A surface that mixes greasy side chains with charged ones poses a double problem for an antibody. Covering the nonpolar groups releases water, but any polar group buried along with them needs a new partner. The mostly helical site studied here, on a PIN domain-containing protein from Alphaproteobacteria, was such a surface.

Target sequence: MTPLLDTHVLVFLANHNAGRLPAPMLDAIDSAVQSPRVSVASLWEIALKVRAGKLAIDIPPPALPIYCRDMGFVTLPIASEHVLTELDLLPPTRDPFDRLLLAQAQVEGLRLMTLDRALVDHPLAWRAEA

Starting antibody Fv: VH: QVQLQESGPGLVKPSETLSLTCTVSGFSISGNDWHWVRQAPGKGLEWLGVILPGGITYYNTPFTSRLTISVDTSKNQFSLKLSSVTAADTAVYYCARSGWSYFDHWGQGTLVTVSS VL: EIVLTQSPDFQSVTPKEKVTITCRASQSVRDSLHWYQQKPDQSPKLLIKHATTLMSGIPSRFSGSGSGTDFTLTINSLEAEDAATYYCQQWYGKLTTFGQGTKLEIK

Predicted starting complex, target first:
Amino acid sequence: MTPLLDTHVLVFLANHNAGRLPAPMLDAIDSAVQSPRVSVASLWEIALKVRAGKLAIDIPPPALPIYCRDMGFVTLPIASEHVLTELDLLPPTRDPFDRLLLAQAQVEGLRLMTLDRALVDHPLAWRAEA
Amino acid sequence: QVQLQESGPGLVKPSETLSLTCTVSGFSISGNDWHWVRQAPGKGLEWLGVILPGGITYYNTPFTSRLTISVDTSKNQFSLKLSSVTAADTAVYYCARSGWSYFDHWGQGTLVTVSS
Amino acid sequence: EIVLTQSPDFQSVTPKEKVTITCRASQSVRDSLHWYQQKPDQSPKLLIKHATTLMSGIPSRFSGSGSGTDFTLTINSLEAEDAATYYCQQWYGKLTTFGQGTKLEIK
Repeated sequence: MTPLLDTHVLVFLANHNAGRLPAPMLDAIDSAVQSPRVSVASLWEIALKVRAGKLAIDIPPPALPIYCRDMGFVTLPIASEHVLTELDLLPPTRDPFDRLLLAQAQVEGLRLMTLDRALVDHPLAWRAEA
Repeated sequence: QVQLQESGPGLVKPSETLSLTCTVSGFSISGNDWHWVRQAPGKGLEWLGVILPGGITYYNTPFTSRLTISVDTSKNQFSLKLSSVTAADTAVYYCARSGWSYFDHWGQGTLVTVSS
Repeated sequence: EIVLTQSPDFQSVTPKEKVTITCRASQSVRDSLHWYQQKPDQSPKLLIKHATTLMSGIPSRFSGSGSGTDFTLTINSLEAEDAATYYCQQWYGKLTTFGQGTKLEIK
């Protein structure tokens, strides 16, 4: 399953805090047969939170697309289908960024790699293989 | 196979700048994280800093004012400059590549002595 | 800063014995703790990543255990070639640190 990195996972990587991620996630990112995806929605969420003073990120937001490319990630644009698709299963949170990321995962056949307790049991959440 | 090799002067005078180069072969320097680690004689390992893809650097706290790490992609090399050295900077200097949180490749190390 | 304290600093050991080296972190590093072997005049060599995962090509007599703050490297049935200094390393946050090292010598 190709991972879609959620915003917090991307922020940990970009802030040189990869050690905060569980080892199975890091191993999956390193060994992914298909390159992990990073949504433009996550880049937008980062930009909004940095402007609001609610997020510190060491890589300036304009440099994030280059960072992602250099790390071998594929940037996923936001398409009309992503924003118009109804989720088969709604998450327990109403956060619009979480809902958009899940919709992208549903449409694109991805699994959302997340640390959020509200999302880790969602059918579209990425899971380490047993 | 990735191979790393340190090069540079083995002797540096106090107050001068220590300058080393790491030549990377078997792998492109782009898209990887490149580190310097040192080891004073008879002492343990000390991480100095890293340069990431795109040129972003992080330095260990004691070195933030003296350390510069840079990359030359045309030569597949990265380098270290440590200014204002003292005898305490005498060490074997290693270049290394990391995965996300561990060092998976090391150079052979080069001894740099700081002496009058 | 996360300080790693290894124990013992030095141990003289007999071949074929079991050897245990400990590493204690000043705060939780979860599983972001790695073990290296360094033989005299050589570069460090990664033995174990993420506390427990043995690297390819490392003999199975080496194993790691622990999480959080207390970690152990075990050498089951020591061989003469295992005489070296062993380091733990953490990278939970932005700055990585090493333990002070544990030197093993063969009797």

Structures and outcomes alike were computed rather than measured, with each verdict on binding drawn from the scoring of a predicted interface. HC and LC mark the antibody's heavy and light chains, each numbered sequentially. Every candidate was built on the best design so far, called the reference, and compared with it.

The first candidate carried HC Gly54Leu in CDR-H2 and was predicted to boost binding greatly. Glycine had only grazed target Asp70, whereas leucine lay against target Ile66 and Tyr67. A branched hydrocarbon suits such neighbours, and burying this helical patch probably accounted for the gain. The candidate became the reference.

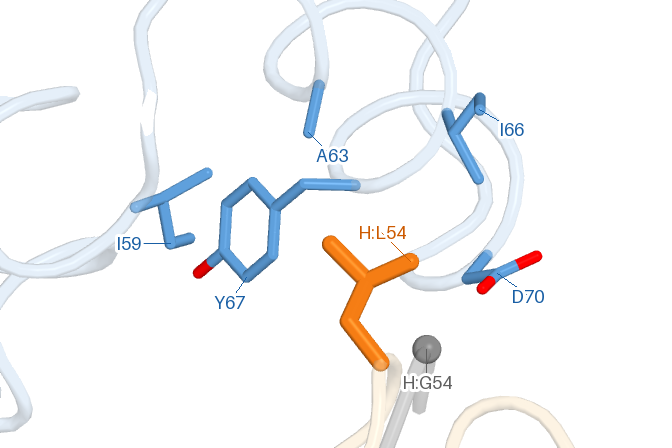
HC Gly54Leu, with the old residue in gray, the new one in orange, and target Ile59, Ala63, Ile66, Tyr67 and Asp70 in blue. Only one of the repeated predictions is pictured each time, with dashes for its possible hydrogen bonds; the text follows the consensus of the predictions, so the two can differ.

With HC Gly99Arg in CDR-H3, predicted binding was stronger. The glycine had made no lasting contact, but arginine rested against target Asp30 and formed a salt bridge with it. HC Trp100 also settled against that aspartate, while LC Lys94 lost its contact with target His16. The new charge pair was the likeliest benefit, and the edit was carried forward.

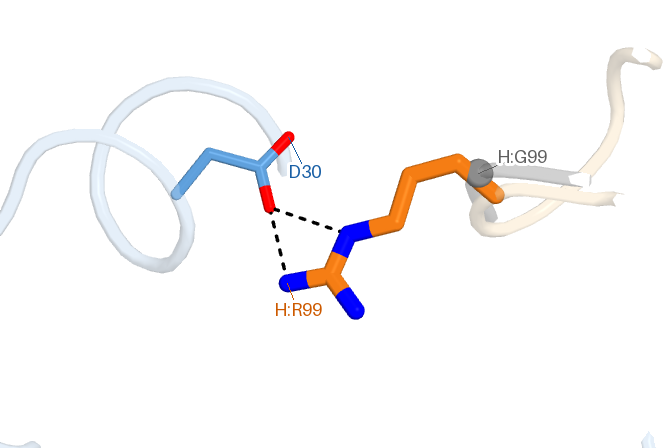
HC Gly99Arg beside target Asp30.

LC His50Leu, in CDR-L2, underperformed in silico. Leucine kept the histidine's contact with target Ala23 and added target Leu26. Elsewhere, HC Tyr102 gained a hydrogen bond to target Asp30, among other new contacts, but LC Asp31 lost its bond to the backbone of target Ala23. That loss, or the removal of histidine's polar ring, may have outweighed the additions. Histidine stayed.

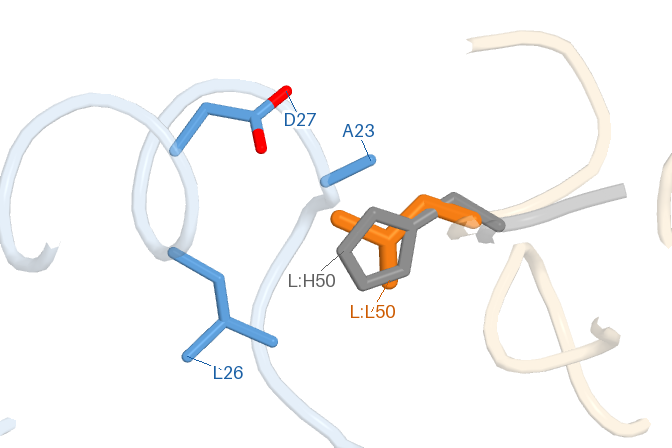
LC His50Leu with target Ala23, Leu26 and Asp27.

In CDR-L1, LC Asp31Trp was predicted to weaken binding. Aspartate had hydrogen-bonded to the backbone of target Ala23, and the much larger tryptophan found no consistent partner. A carboxylate can accept a hydrogen bond from a backbone amide in a way that an indole cannot, which plausibly explained the result. The reference kept its aspartate.

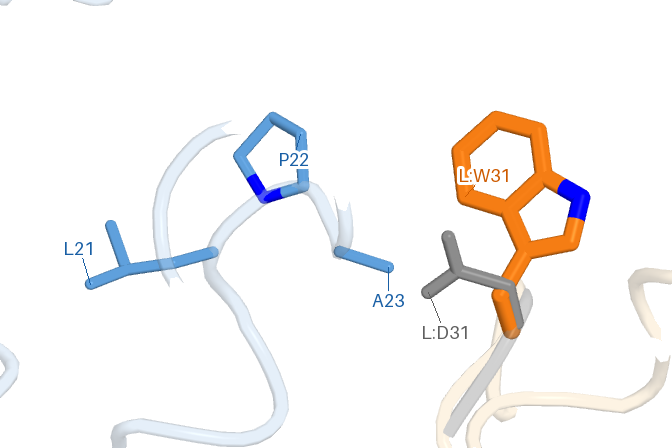
LC Asp31Trp near target Leu21, Pro22 and Ala23.

The next candidate combined HC Leu54Tyr, HC Tyr58His, HC Arg99Lys and LC Tyr92Phe, and was expected to be a weaker binder. In CDR-H2, HC Tyr54 still met target Ile66 and Tyr67 and bonded to the latter's backbone, but it exchanged target Ile59, which leucine reached in the reference, for Ala63. HC His58 stayed against target His16 without the tyrosine's hydrogen bond to target Asp58. HC Lys99 preserved the salt bridge to target Asp30 but not arginine's close packing, and LC Phe92 in CDR-L3 remained on target Arg20. Several small losses may have added up, though no single edit could be blamed. None was kept.

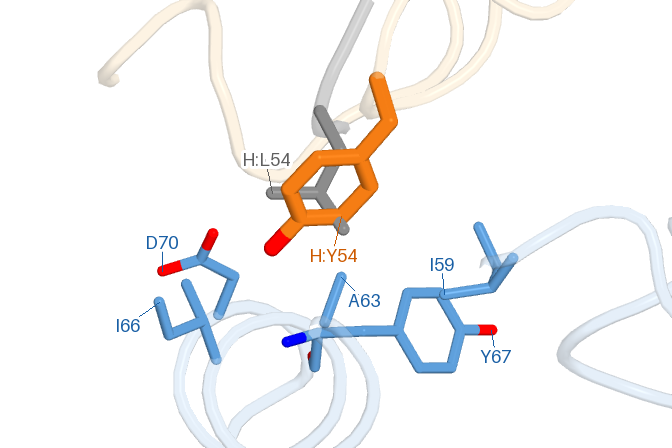
HC Leu54Tyr among target Ile59, Ala63, Ile66, Tyr67 and Asp70.

LC Lys94Thr in CDR-L3 was predicted to diminish binding. Lysine had formed a salt bridge with target Asp58, while threonine merely brushed target Asn15, His16 and Asn17. Short and neutral, it apparently offered nothing to replace the charge pair, so lysine was retained.

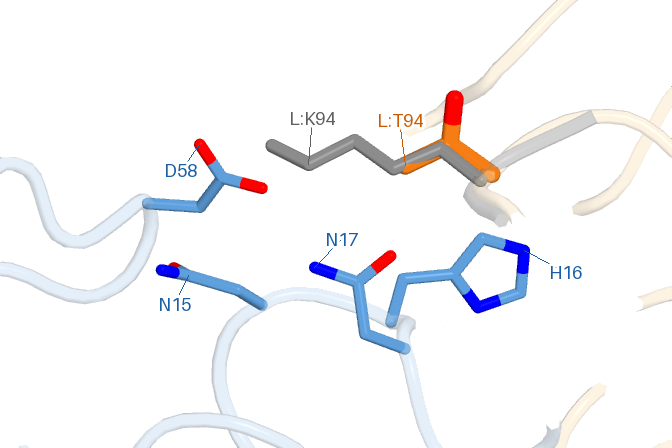
LC Lys94Thr with target Asn15, His16, Asn17 and Asp58.

HC Trp100Phe in CDR-H3 left predicted binding about the same. Both rings nestled among target Leu13, Ala18, Leu26, Ile29 and Asp30, although phenylalanine gave up the contact with target Met71 and the hydrogen bond to Asp30. Filling this largely nonpolar hollow seemed to matter more than the indole's bond. Tryptophan remained in the reference.

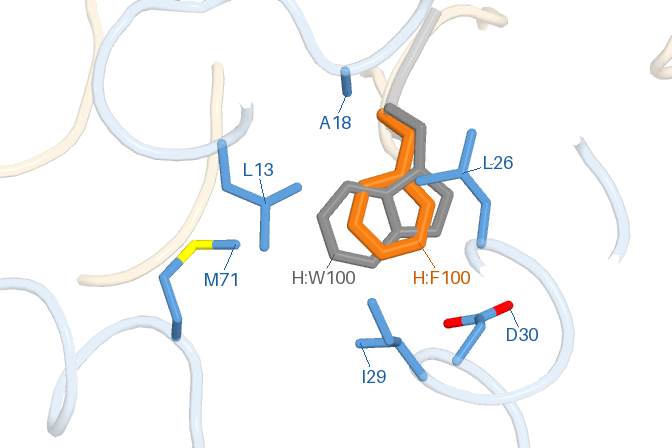
HC Trp100Phe among target Leu13, Ala18, Leu26, Ile29, Asp30 and Met71.

A candidate bearing LC Tyr92Ile performed much like the reference in silico. Isoleucine leaned on target Arg20 as tyrosine had, suggesting that this contact did not require an aromatic ring. LC Arg30 also came close to that arginine, a meeting of like charges with no evident net cost. The edit was set aside.

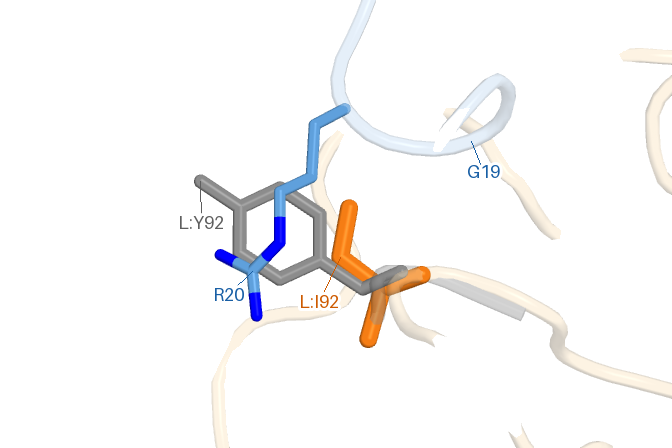
LC Tyr92Ile beside target Gly19 and Arg20.

For HC Leu54Lys, predicted binding was weaker. Leucine had covered target Ile59, Ile66 and Tyr67, but lysine held on to Ile66 alone. Together with the glycine comparison, this suggested that the position needed nonpolar bulk, which a slender chain with a charged tip supplied poorly. Leucine stayed.

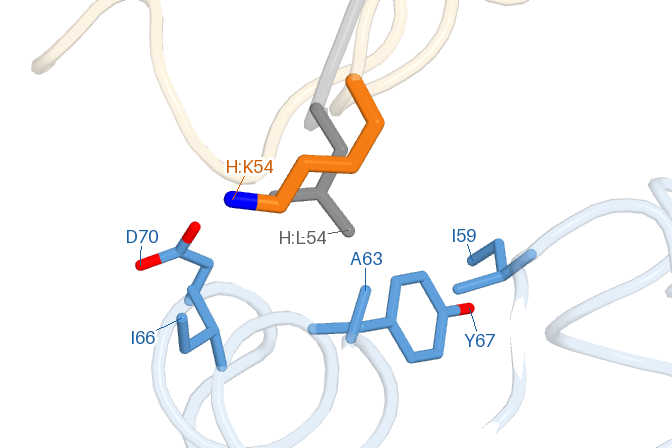
HC Leu54Lys with target Ile59, Ala63, Ile66, Tyr67 and Asp70.

The framework edit LC Lys49Met underperformed in silico. Lysine had made a salt bridge with target Asp27, which methionine only skimmed. Because the side chains are similar in size, the comparison pointed to the missing charge, and it illustrated how a residue outside the CDRs can contribute. The reference was unchanged.

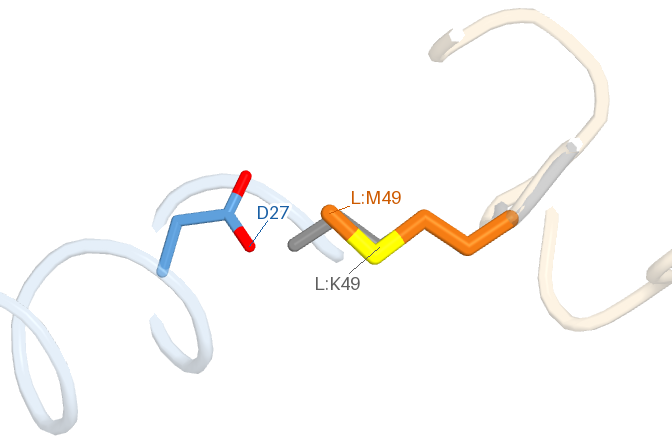
LC Lys49Met beside target Asp27.

LC Gly93Thr in CDR-L3 made no appreciable difference to predicted binding. Threonine, like glycine, hardly reached target His16 and Asn17. Elsewhere, HC Trp100 picked up target Phe73 and LC Lys94 regained target His16, but these contacts brought no clear advantage, and the edit was not adopted.

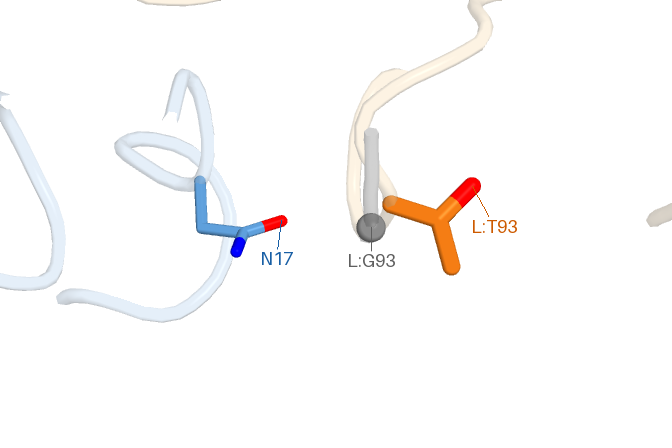
LC Gly93Thr near target Asn17.

With HC Gly31His in CDR-H1, the candidate was expected to bind about as well as the reference. Glycine had sat at the fringe of target Asp70 and Met71, whereas histidine pressed against Asp70 and hydrogen-bonded to its backbone. Such a bond may do little more than replace one with water. Glycine was kept.

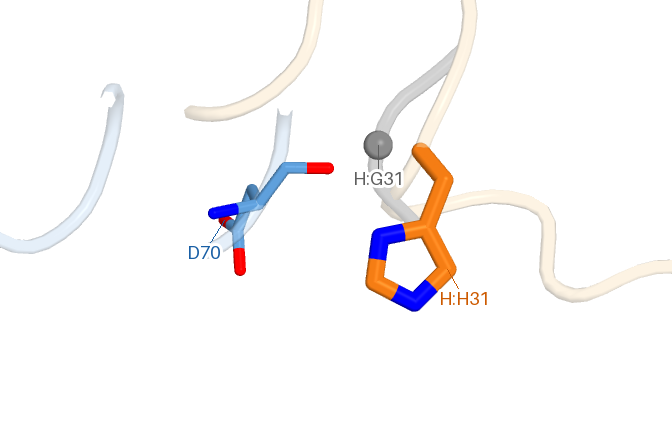
HC Gly31His beside target Asp70.

LC Arg30Gly in CDR-L1 was essentially neutral in silico. In the reference, this arginine made only glancing contact with target Arg20, and glycine made none that persisted. There was apparently little to lose by removing the side chain, and the reference stood.

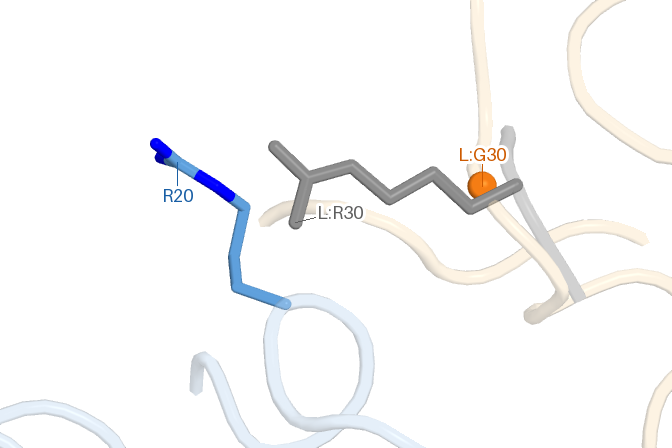
LC Arg30Gly near target Arg20.

HC Ser101Val in CDR-H3 was predicted to strengthen binding. Serine had scarcely met target Gly19, while valine fitted against target Ala18 and Leu26, on the patch already occupied by HC Trp100. That tryptophan gained target Phe73 but lost its packing and hydrogen bond with target Asp30. LC His50 acquired a hydrogen bond to target Asp27, LC Lys94 met target His16, and LC Ser32 left target Gly19. Fuller burial of the nonpolar patch was a likely cause, though these shifts may have contributed. This candidate became the reference.

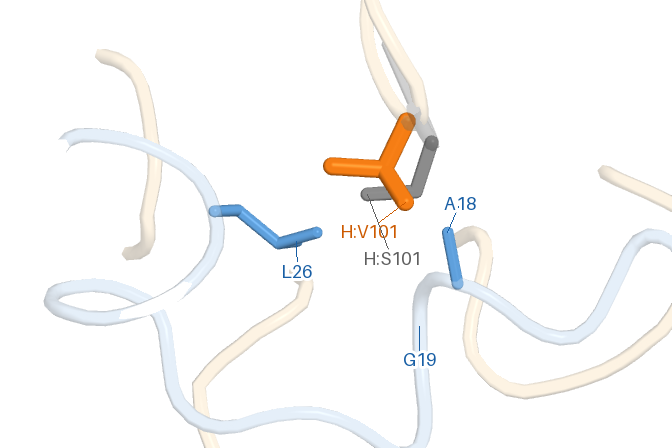
HC Ser101Val with target Ala18, Gly19 and Leu26.

After HC Ser30Ile in CDR-H1, predicted binding was about level with the new reference. Serine had no stable contact, and isoleucine just grazed target Asp70, presumably burying too little surface to count. The candidate was passed over.

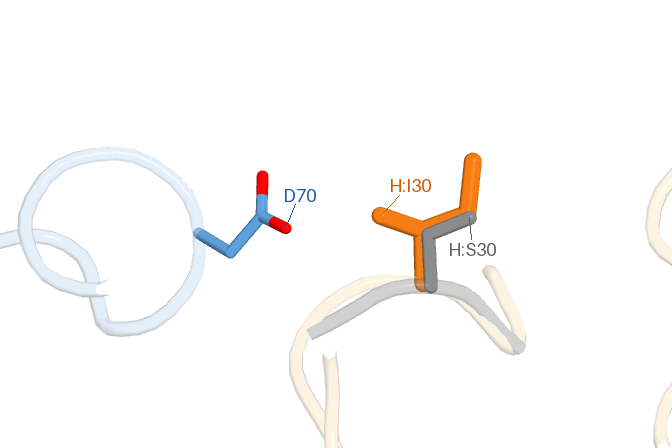
HC Ser30Ile near target Asp70.

Another candidate joined HC Ser30Ile and HC Trp100Phe with the CDR-L3 edits LC Trp91Gly and LC Gly93Asp, and it outperformed the reference in silico. HC Ile30 now rested on target Asp70. HC Phe100 occupied the tryptophan's hollow, losing target Phe73 and gaining target Asp30. LC Gly91 surrendered the old ring's contact with target His16, and LC Asp93 came only lightly against target Arg20. New hydrogen bonds also reached the target backbone, from HC Arg99 to Met71 and from LC Lys94 to Asn15.

Trimming bulky rings may have let the loops settle differently. However, each HC edit had been neutral when tried alone and neither LC edit had been isolated, so the credit belonged to the combination. All four were carried forward.

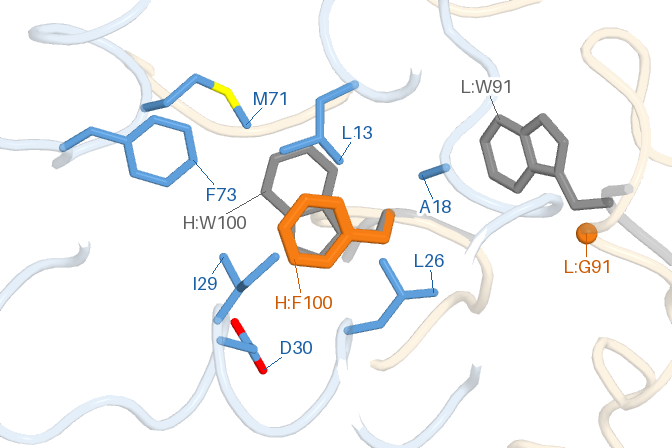
HC Trp100Phe and LC Trp91Gly with target Leu13, Ala18, Leu26, Ile29, Asp30, Met71 and Phe73.

Together, HC Leu52Phe, HC Arg99Tyr, HC Val101Ala and LC Tyr92Phe were predicted to diminish binding. HC Phe52 in CDR-H2 touched target His16 as leucine had. HC Tyr99 lay against target Asp30 but lacked arginine's salt bridge and its bond to the target Met71 backbone. HC Ala101 fell short of target Ala18 and Leu26, and LC Phe92 stayed on target Arg20 without the hydrogen bond that tyrosine made in this reference. Losses elsewhere included the bond from LC His50 to target Asp27. Removing charge and nonpolar bulk from CDR-H3 fitted the earlier results as an explanation, but the edits could not be separated, and none was kept.

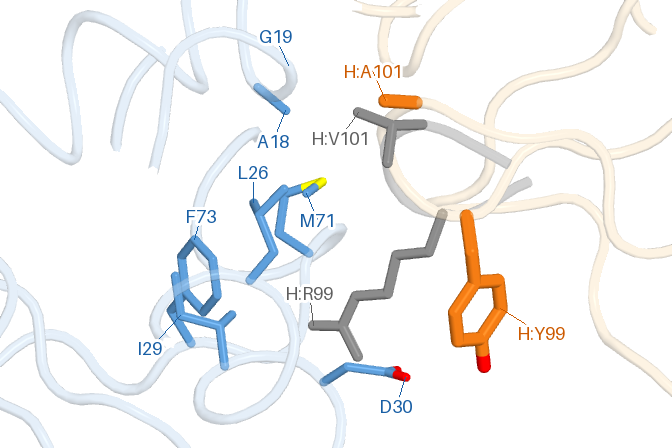
HC Arg99Tyr and HC Val101Ala with target Ala18, Gly19, Leu26, Ile29, Asp30, Met71 and Phe73.

The best design overall carried Ser30Ile, Gly54Leu, Gly99Arg, Trp100Phe and Ser101Val on the HC, with Trp91Gly and Gly93Asp on the LC. Its interface was modelled with confidence, and it was expected to be a far stronger binder than the starting antibody.

Final sequence: VH: QVQLQESGPGLVKPSETLSLTCTVSGFSIIGNDWHWVRQAPGKGLEWLGVILPLGITYYNTPFTSRLTISVDTSKNQFSLKLSSVTAADTAVYYCARSRFVYFDHWGQGTLVTVSS VL: EIVLTQSPDFQSVTPKEKVTITCRASQSVRDSLHWYQQKPDQSPKLLIKHATTLMSGIPSRFSGSGSGTDFTLTINSLEAEDAATYYCQQGYDKLTTFGQGTKLEIK

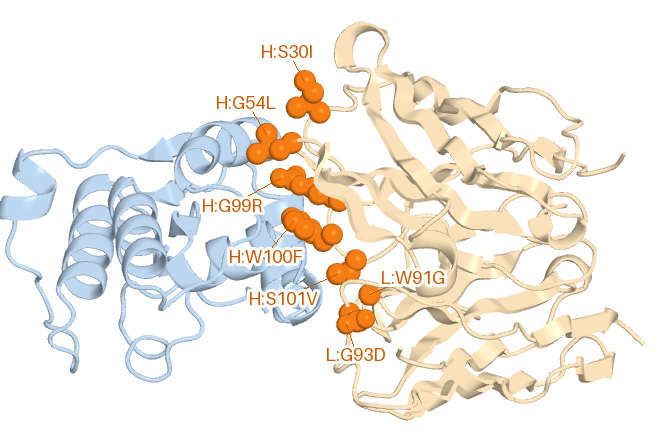
The final complex, with the target in pale blue, the antibody in pale orange, and side chains that differ from the start as orange spheres.

Against this target, the predictions favored nonpolar cover for the greasy patches: leucine at HC 54 over target Ile66 and Tyr67, and an aromatic ring at HC 100 with valine at HC 101 around target Ala18 and Leu26. They also favored positive partners for the nearby aspartates, pairing HC Arg99 with target Asp30, LC Lys49 with target Asp27, and LC Lys94 with target Asp58. Polar side chains were preferred at LC Asp31 and LC His50, which bonded to the target's Ala23 backbone and Asp27 respectively, while HC Tyr58 supplied a hydrogen bond to target Asp58 that was never tested alone.

The single edits tried at HC 30 and 31 and at LC 30, 92 and 93 mattered little. The changes to avoid, by these predictions, were shrinking HC 54 or giving it a charge, neutralizing a salt bridge, and trading a well-placed polar group for hydrophobic bulk.